Target, a bacterial plasmid stabilization system protein: MKTIFKKSFAGDLKKRKNDSDFTQRVKEVIQEVEKAENILDITDLKKLTNENIYYRIRTGNFRIGIKIVSVESETAVVFVRALHRKDIYRKFP

Starting nanobody: QVQLQESGGGLVQPGGSLRLSCAASGFTVSESTMRWYRQAPGEEREFVAFIYPAIDSTNYADSVKGRFTISRDNGKNTLYLQMNSLKPEDTAVYFCVAQRLDGPSSWGQGTQVTVSS

In silico complex, binder last:
Amino acid sequence: MKTIFKKSFAGDLKKRKNDSDFTQRVKEVIQEVEKAENILDITDLKKLTNENIYYRIRTGNFRIGIKIVSVESETAVVFVRALHRKDIYRKFP
Amino acid sequence: QVQLQESGGGLVQPGGSLRLSCAASGFTVSESTMRWYRQAPGEEREFVAFIYPAIDSTNYADSVKGRFTISRDNGKNTLYLQMNSLKPEDTAVYFCVAQRLDGPSSWGQGTQVTVSS
């Protein structure tokens, strides 16, 4: 699937640039999303309550907040946040 | 104005190497998702390589893994594709593509790569 990265996501990654476990897990999630042909094929995906277009992906103690959009008649995944599980529901969407 | 200019294509023998460049203006490569696509005559565009610069996350089409390397030079605002062990099936027009958050993808004009005996 097509991927788009918000500045907020890049900022979250920058804050944890020295955390190799976090960085490796994020790389793996991005690779899975790039290769997936359908959103339903993504591992540990959950639709957020009260949000029709917002999802989170679980990876270890971290959560990747994403948004599904249509760009040029194609489905795209927007990476919005990459946070510790304790912070995701307070700060995302 | 966003512009992408590919260069470095040409004619090469099987097993040879080429390095493609994509010079960008009007936006920053280090903050953008960058891709290479290719298109052979009579075929649809094919994904080749992807880079997300914030964490150097890369991905490759299975047909090019281990032979092609995507990279960037932030000082020159330039994306690269190093192509090694080239095969006749790599013959195509290669496109540099930038995905920006606020609009459609921007495409370069393409550079021809021909791998032939």
């Amino acid at each position: 699937m097509k991927t788009i990265f918000k500045k907020s996501f890049a900022g979250d990654l920058k804050k944890r640039k020295n955390d190799s476990d976090f960085t490796q897990r994020v790389k793996e999630v991005i690779q899975e999303v790039e290769k997936a042909e359908n959103i339903l094929d993504i591992t540990d995906l959950k639709k957020l309550t009260n949000e029709n277009i917002y999802y989170r992906i679980r990876t270890g103690n971290f959560r990747i907040g994403i948004k599904i959009v249509s760009v040029e008649s194609e489905t795209a995944v927007v990476f919005v946040r990459a946070l510790h599980r304790k912070d995701i529901y307070r700060k995302f969407p | 104005q966003v512009q992408l200019q590919e260069s470095g294509g040409g004619l090469v023998q099987p097993g040879g190497s080429l390095r493609l460049s994509c010079a960008a203006s009007g936006f920053t490569v280090s903050e953008s998702t960058m891709r290479w696509y290719r298109q052979a005559p009579g075929e649809e565009r094919e994904f080749v390589a992807f880079i997300y610069p914030a964490i150097d996350s890369t991905n490759y089409a299975d047909s090019v893994k281990g032979r092609f390397t995507i990279s960037r030079d932030n000082g020159k605002n330039t994306l690269y594709l190093q192509m090694n062990s080239l095969k006749p099936e790599d013959t195509a027009v290669y496109f540099c593509v930038a995905q920006r958050l606020d609009g459609p993808s921007s495409w370069g004009q393409g550079t021809q790569v021909t791998v032939s005996s």

The site combines a target strand (T3 to F5) with helices carrying the hydrophobic F9, L13, V26 and I30, bordered by K27, Q31, E34 and K35. Numbering is sequential along each chain, with no antibody scheme. All structures and outcomes here are predictions, and real binding may differ. Each mutant is built on, and compared with, the best design so far, called the template.

## Mutant 1: D56S, T58N, N59Q

The binder with D56S, T58N and N59Q is predicted to underperform the template by far. In the template's CDR2, D56 grazes target K27, the T58 backbone hydrogen-bonds to target Q31, and N59 rests on target K35. The mutant has no reliable pose, so even these polar replacements may disrupt the fit.

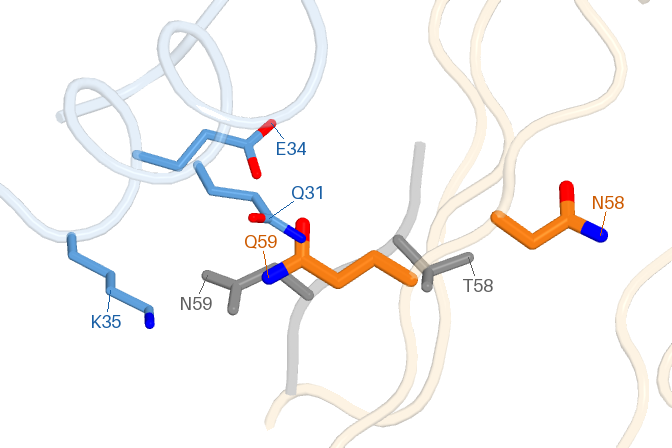
N59Q and T58N near target Q31, E34 and K35, with old side chains gray, new ones orange and target residues blue. Dashes in these pictures mark polar contacts in a single prediction; the description keeps to bonds found in a majority of the models.

## Mutant 2: Y52F, N59H, L101S

The Y52F, N59H, L101S variant's predicted binding falls below the template's. Binder Y52 lies against target F5 and F9, and L101 in CDR3 against target I4 and K6. Serine offers less nonpolar surface than leucine, but without a dependable pose no single swap can be blamed.

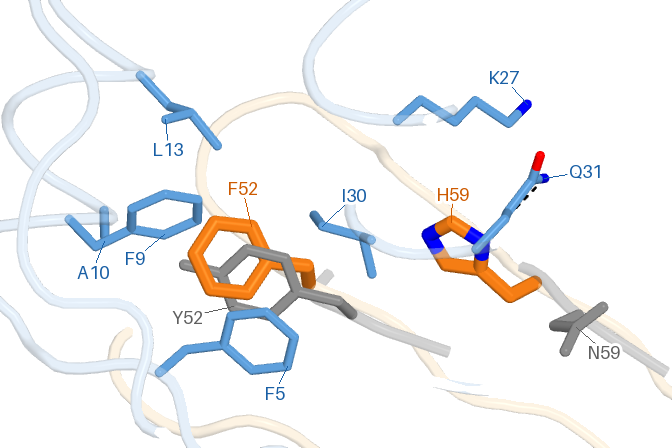
Y52F and N59H with target F5, F9, L13 and I30.

## Mutant 3: I55L, S105A

Following I55L and S105A, the target is expected to be bound less well. Binder I55 nestles among target L13, T23, V26 and K27, while the S105 backbone hydrogen-bonds to target E72. Both swaps are chemically mild, and the uncertain pose leaves the loss unexplained.

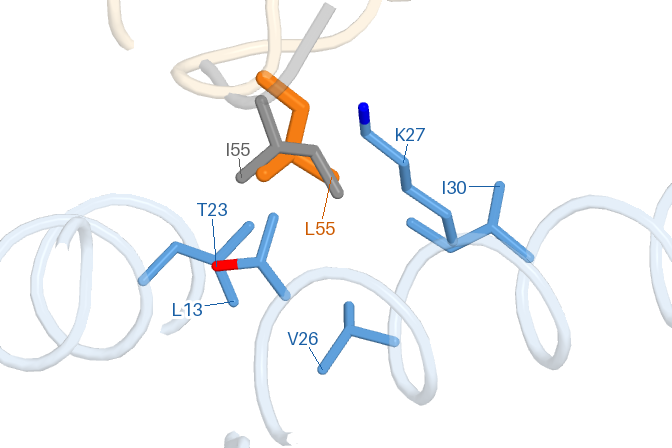
I55L among target L13, T23, V26 and K27.

## Mutant 4: A54V, S57N, P104K

Calculations indicate that A54V, S57N and P104K together disfavor complex formation. Binder A54 has no lasting contact, S57 touches target I30, and P104 touches target E72. Larger side chains might crowd CDR2, though no credible pose emerges to show it.

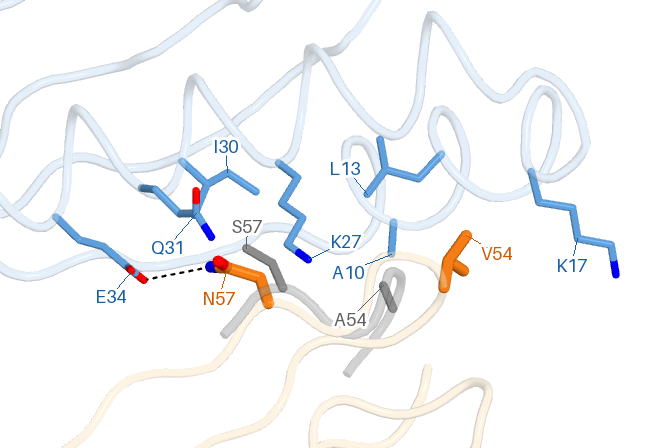
S57N and A54V near target L13, K27 and I30.

## Mutant 5: P104R

The binder with P104R is predicted to outbind the template by a wide margin. The proline sat against target E72, whereas the arginine only brushes V71 and E72, and binder L101 loses target I4. These contacts do not explain the gain; removing proline may let CDR3 settle differently. This mutant becomes the template.

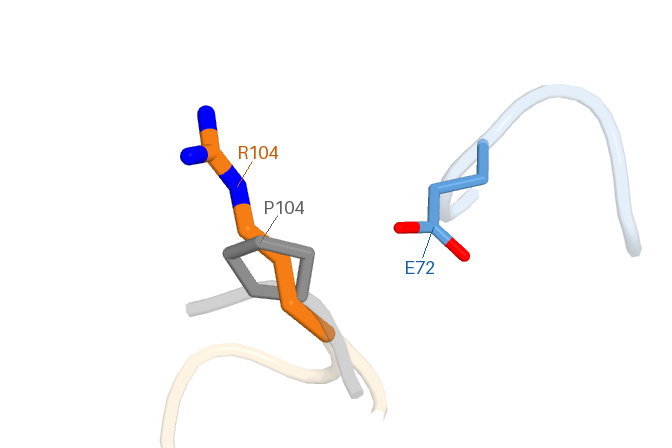
P104R beside target E72.

## Mutant 6: Y52F, S57A, S105P

The Y52F, S57A, S105P variant outperforms the template in predicted binding. Binder F52 keeps the target F5, F9 and I30 contacts that tyrosine makes in the template and adds L13. A57 retains target I30 and adds Q31, while position 105 gives up a faint touch on target K2. Binder R35 and N59 gain hydrogen bonds to the target backbone at T3 and E34, respectively.

Shedding hydroxyls plausibly suits this hydrophobic patch, since burying an unpaired polar group is costly. The credit cannot be divided, and all three swaps carry forward.

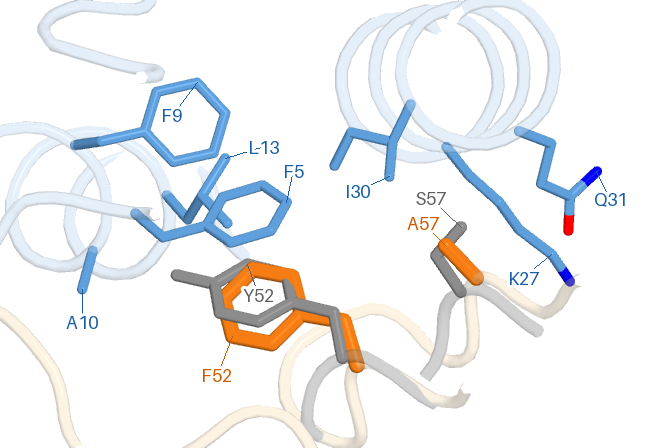
Y52F and S57A against target F5, F9, L13, I30 and Q31.

## Mutant 7: N59D, D102E

Following N59D and D102E, the target is expected to be bound far worse, with no trustworthy pose. Binder N59 donates hydrogen bonds to target E34; aspartate cannot, and brings a like charge. Binder D102 lies along target K6 and K7, bonding to the K7 backbone, where a longer glutamate may fit less well.

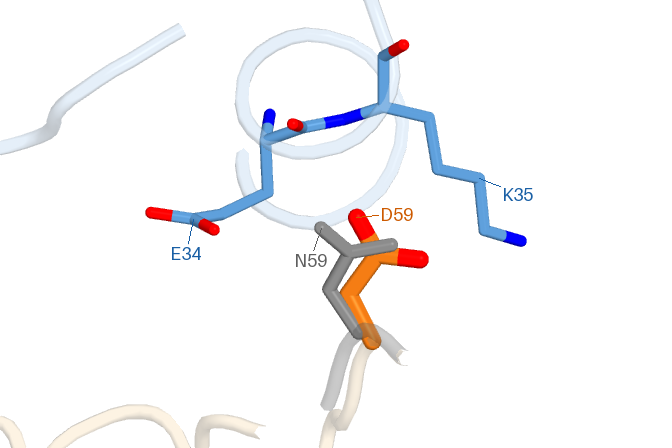
N59D, overlaid on the template's pose, with target E34 and K35.

## Mutant 8: D56G

Calculations indicate that D56G strongly disfavors complex formation, leaving the pose unresolved. Binder D56 only skims target K27 and Q31, so direct contact explains little. Its charge may complement the lysine, or its side chain may steady CDR2. Either idea fits mutant 1, which also removes this aspartate.

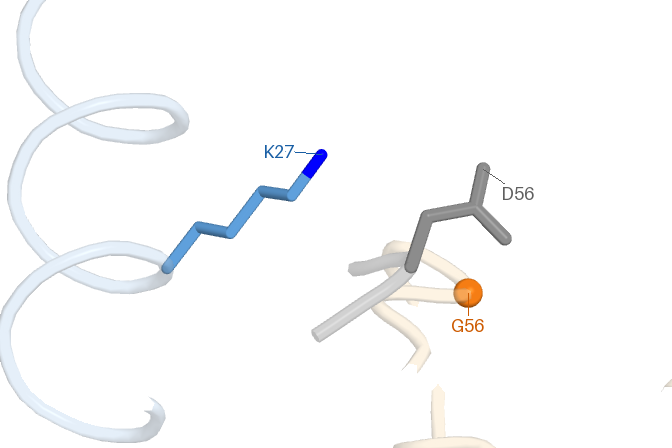
D56G near target K27.

## Mutant 9: F50I, N59D

The binder with F50I and N59D is predicted to fall far short of the template and finds no convincing pose. Binder F50 spans target F5, I30 and E34, which a smaller isoleucine may fail to bridge. N59D again puts an acid beside target E34, so either swap could be responsible.

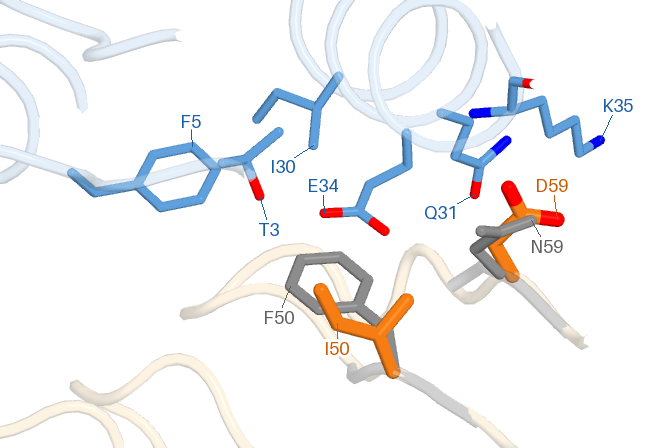
N59D and F50I, overlaid on the template's pose, with target F5, I30, E34 and K35.

## Mutant 10: R35S, N59L, L101P

The R35S, N59L, L101P variant's predicted binding is far below the template's, and its placement is uncertain. Binder R35 in CDR1 hydrogen-bonds to target T3 and forms a salt bridge with E34; serine is short and uncharged. Leucine cannot reproduce the side-chain hydrogen bonds of N59, and proline may distort CDR3 where L101 meets target F5 and K7.

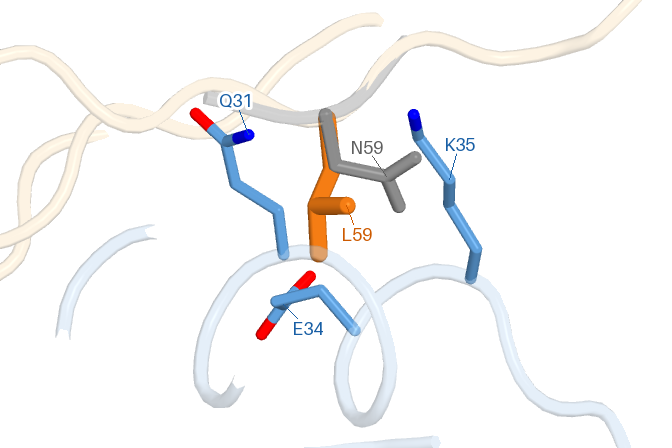
N59L, overlaid on the template's pose, with target Q31, E34 and K35.

## Mutant 11: I55L, L101Y

Following I55L and L101Y, the target is expected to be bound better. Binder L55 touches the same target residues as isoleucine did. Y101 keeps target F5 and K7 and extends to K6 and A10, while neighboring D102 gains a backbone-to-backbone hydrogen bond with target F5. The broad ring probably covers this surface better than leucine, though neither swap is tested alone. Both enter the template.

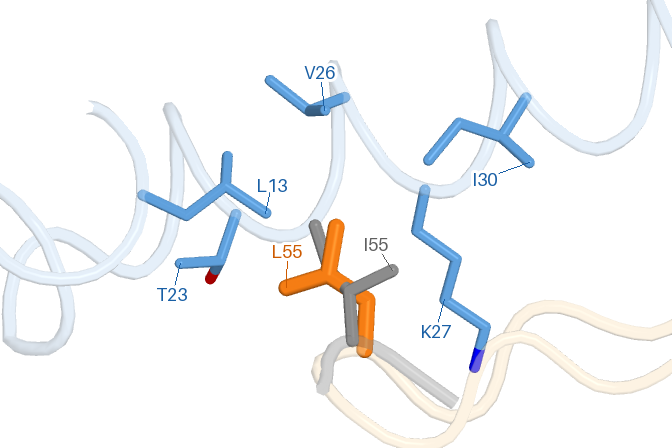
I55L with target L13, T23, V26 and K27.

## Mutant 12: Y101L, D102E

Calculations indicate that Y101L with D102E strongly disfavors complex formation. The first swap removes the ring covering target F5, K6, K7 and A10. The second lengthens an acid that forms a salt bridge with target K6 and bonds to the F5 and K7 backbones. No firm pose results, suggesting that preserving charge is not enough.

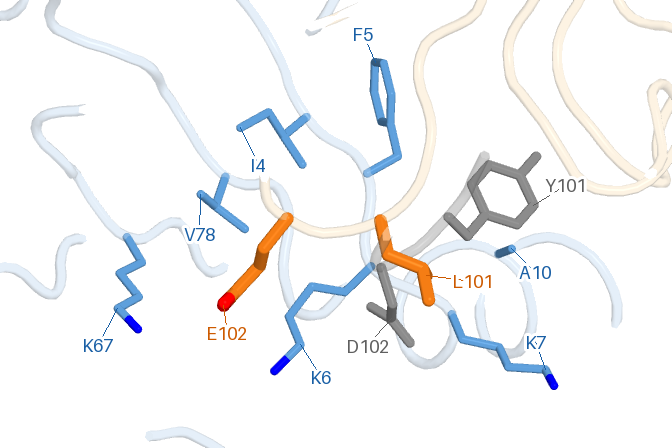
Y101L and D102E with target F5, K6, K7 and A10.

## Mutant 13: Y101K, D102N

The binder with Y101K and D102N is predicted to trail the template badly, without a settled pose. Lysine replaces the ring with a positive charge beside target K6 and K7, and asparagine removes the charge that paired with K6. Repulsion and lost packing may both contribute.

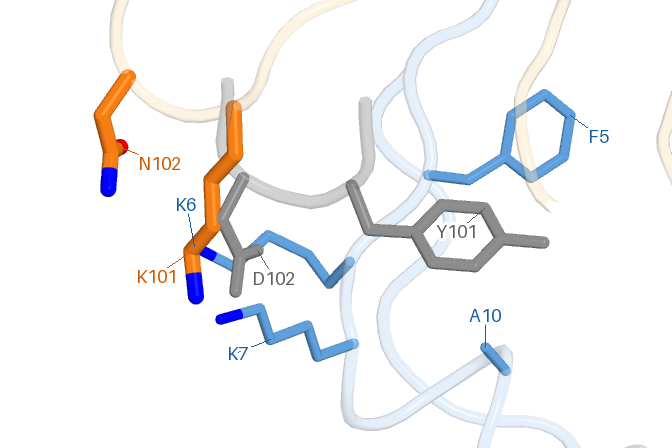
Y101K and D102N, overlaid on the template's pose, with target F5, K6, K7 and A10.

## Mutant 14: P53V, L55I, D102E

The P53V, L55I, D102E variant underperforms the template in predicted binding. Binder position 53 makes no persistent contact either way, but I55 loses target L13. E102 keeps its backbone bonds while losing the target K6 salt bridge and its packing against K7. Binder A57 also loses target Q31, and N59 its bond to the target E34 side chain. Small shape changes appear to loosen both loops.

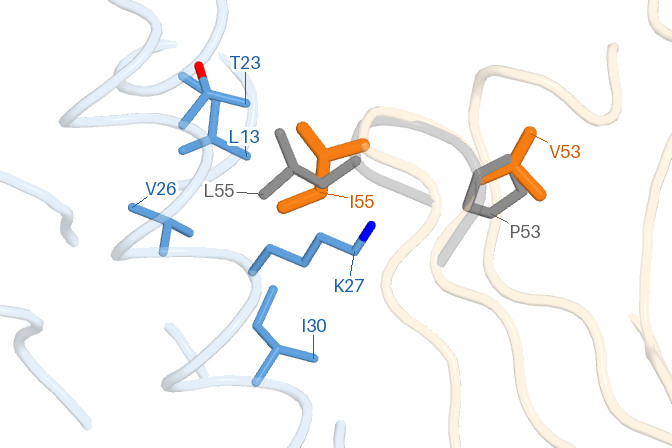
L55I and P53V near target L13, T23, V26 and K27.

## Mutant 15: V29I, Y101L, D102E

Following V29I, Y101L and D102E, the target is expected to be bound worse. Binder L101 loses target K6 and A10, E102 loses the K6 salt bridge and F5 backbone bond, and N59 loses a bond to target E34. Neither V29 nor I29 steadily touches the target, so contacts do not explain why the drop is milder than in mutant 12.

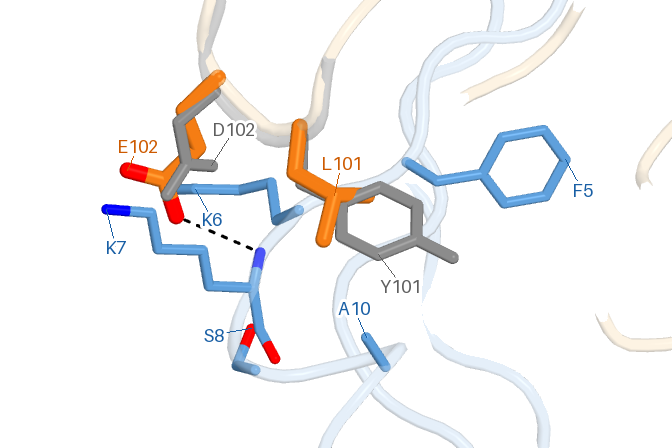
Y101L and D102E alongside target F5, K6, K7 and A10.

## Mutant 16: T33S

Calculations indicate that T33S is about neutral toward complex formation. Binder S33 stays against target F5 and gains hydrogen bonds to T3, while R35 loses its own. Binder E31 picks up target A10 and a salt bridge with K14, but N59 loses its bond to the target E34 backbone. Gains and losses seem to cancel, and the template keeps T33.

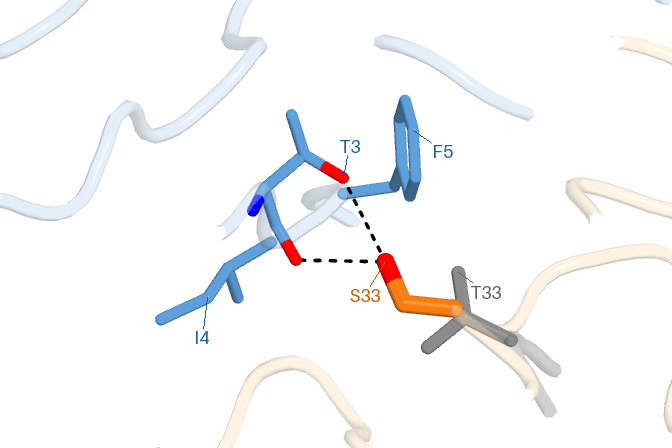
T33S beside target T3, I4 and F5.

## The resulting design

Mutant 11 is the best overall, carrying Y52F, I55L, S57A, L101Y, P104R and S105P. It is predicted to bind far better than the starting nanobody, with a confidently modelled interface.

Final sequence: QVQLQESGGGLVQPGGSLRLSCAASGFTVSESTMRWYRQAPGEEREFVAFIFPALDATNYADSVKGRFTISRDNGKNTLYLQMNSLKPEDTAVYFCVAQRYDGRPSWGQGTQVTVSS

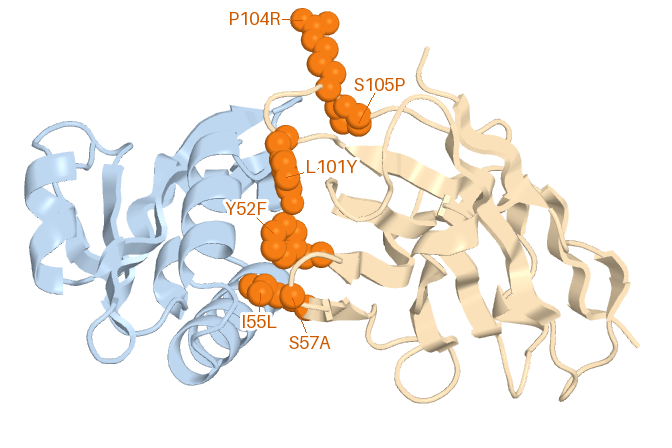
The final complex, with the target pale blue, the binder pale orange and side chains changed from the start as orange spheres.

The predictions favor a nonpolar CDR2 face over target F5, F9, L13, V26 and I30, built from binder F50, F52, L55 and a small A57. At its edge, they favor hydrogen-bond donors for target T3 and E34, supplied by R35 and N59. In CDR3, they favor an aromatic ring at 101, a short acid at 102 beside target K6, and arginine over proline at 104. Binder position 33 accepts threonine or serine.

The clearest swap to avoid is D56G, despite how little that aspartate touches. Replacing R35, F50, N59 or D102, or giving up Y101, also accompanies weaker predicted binding, although always alongside other swaps.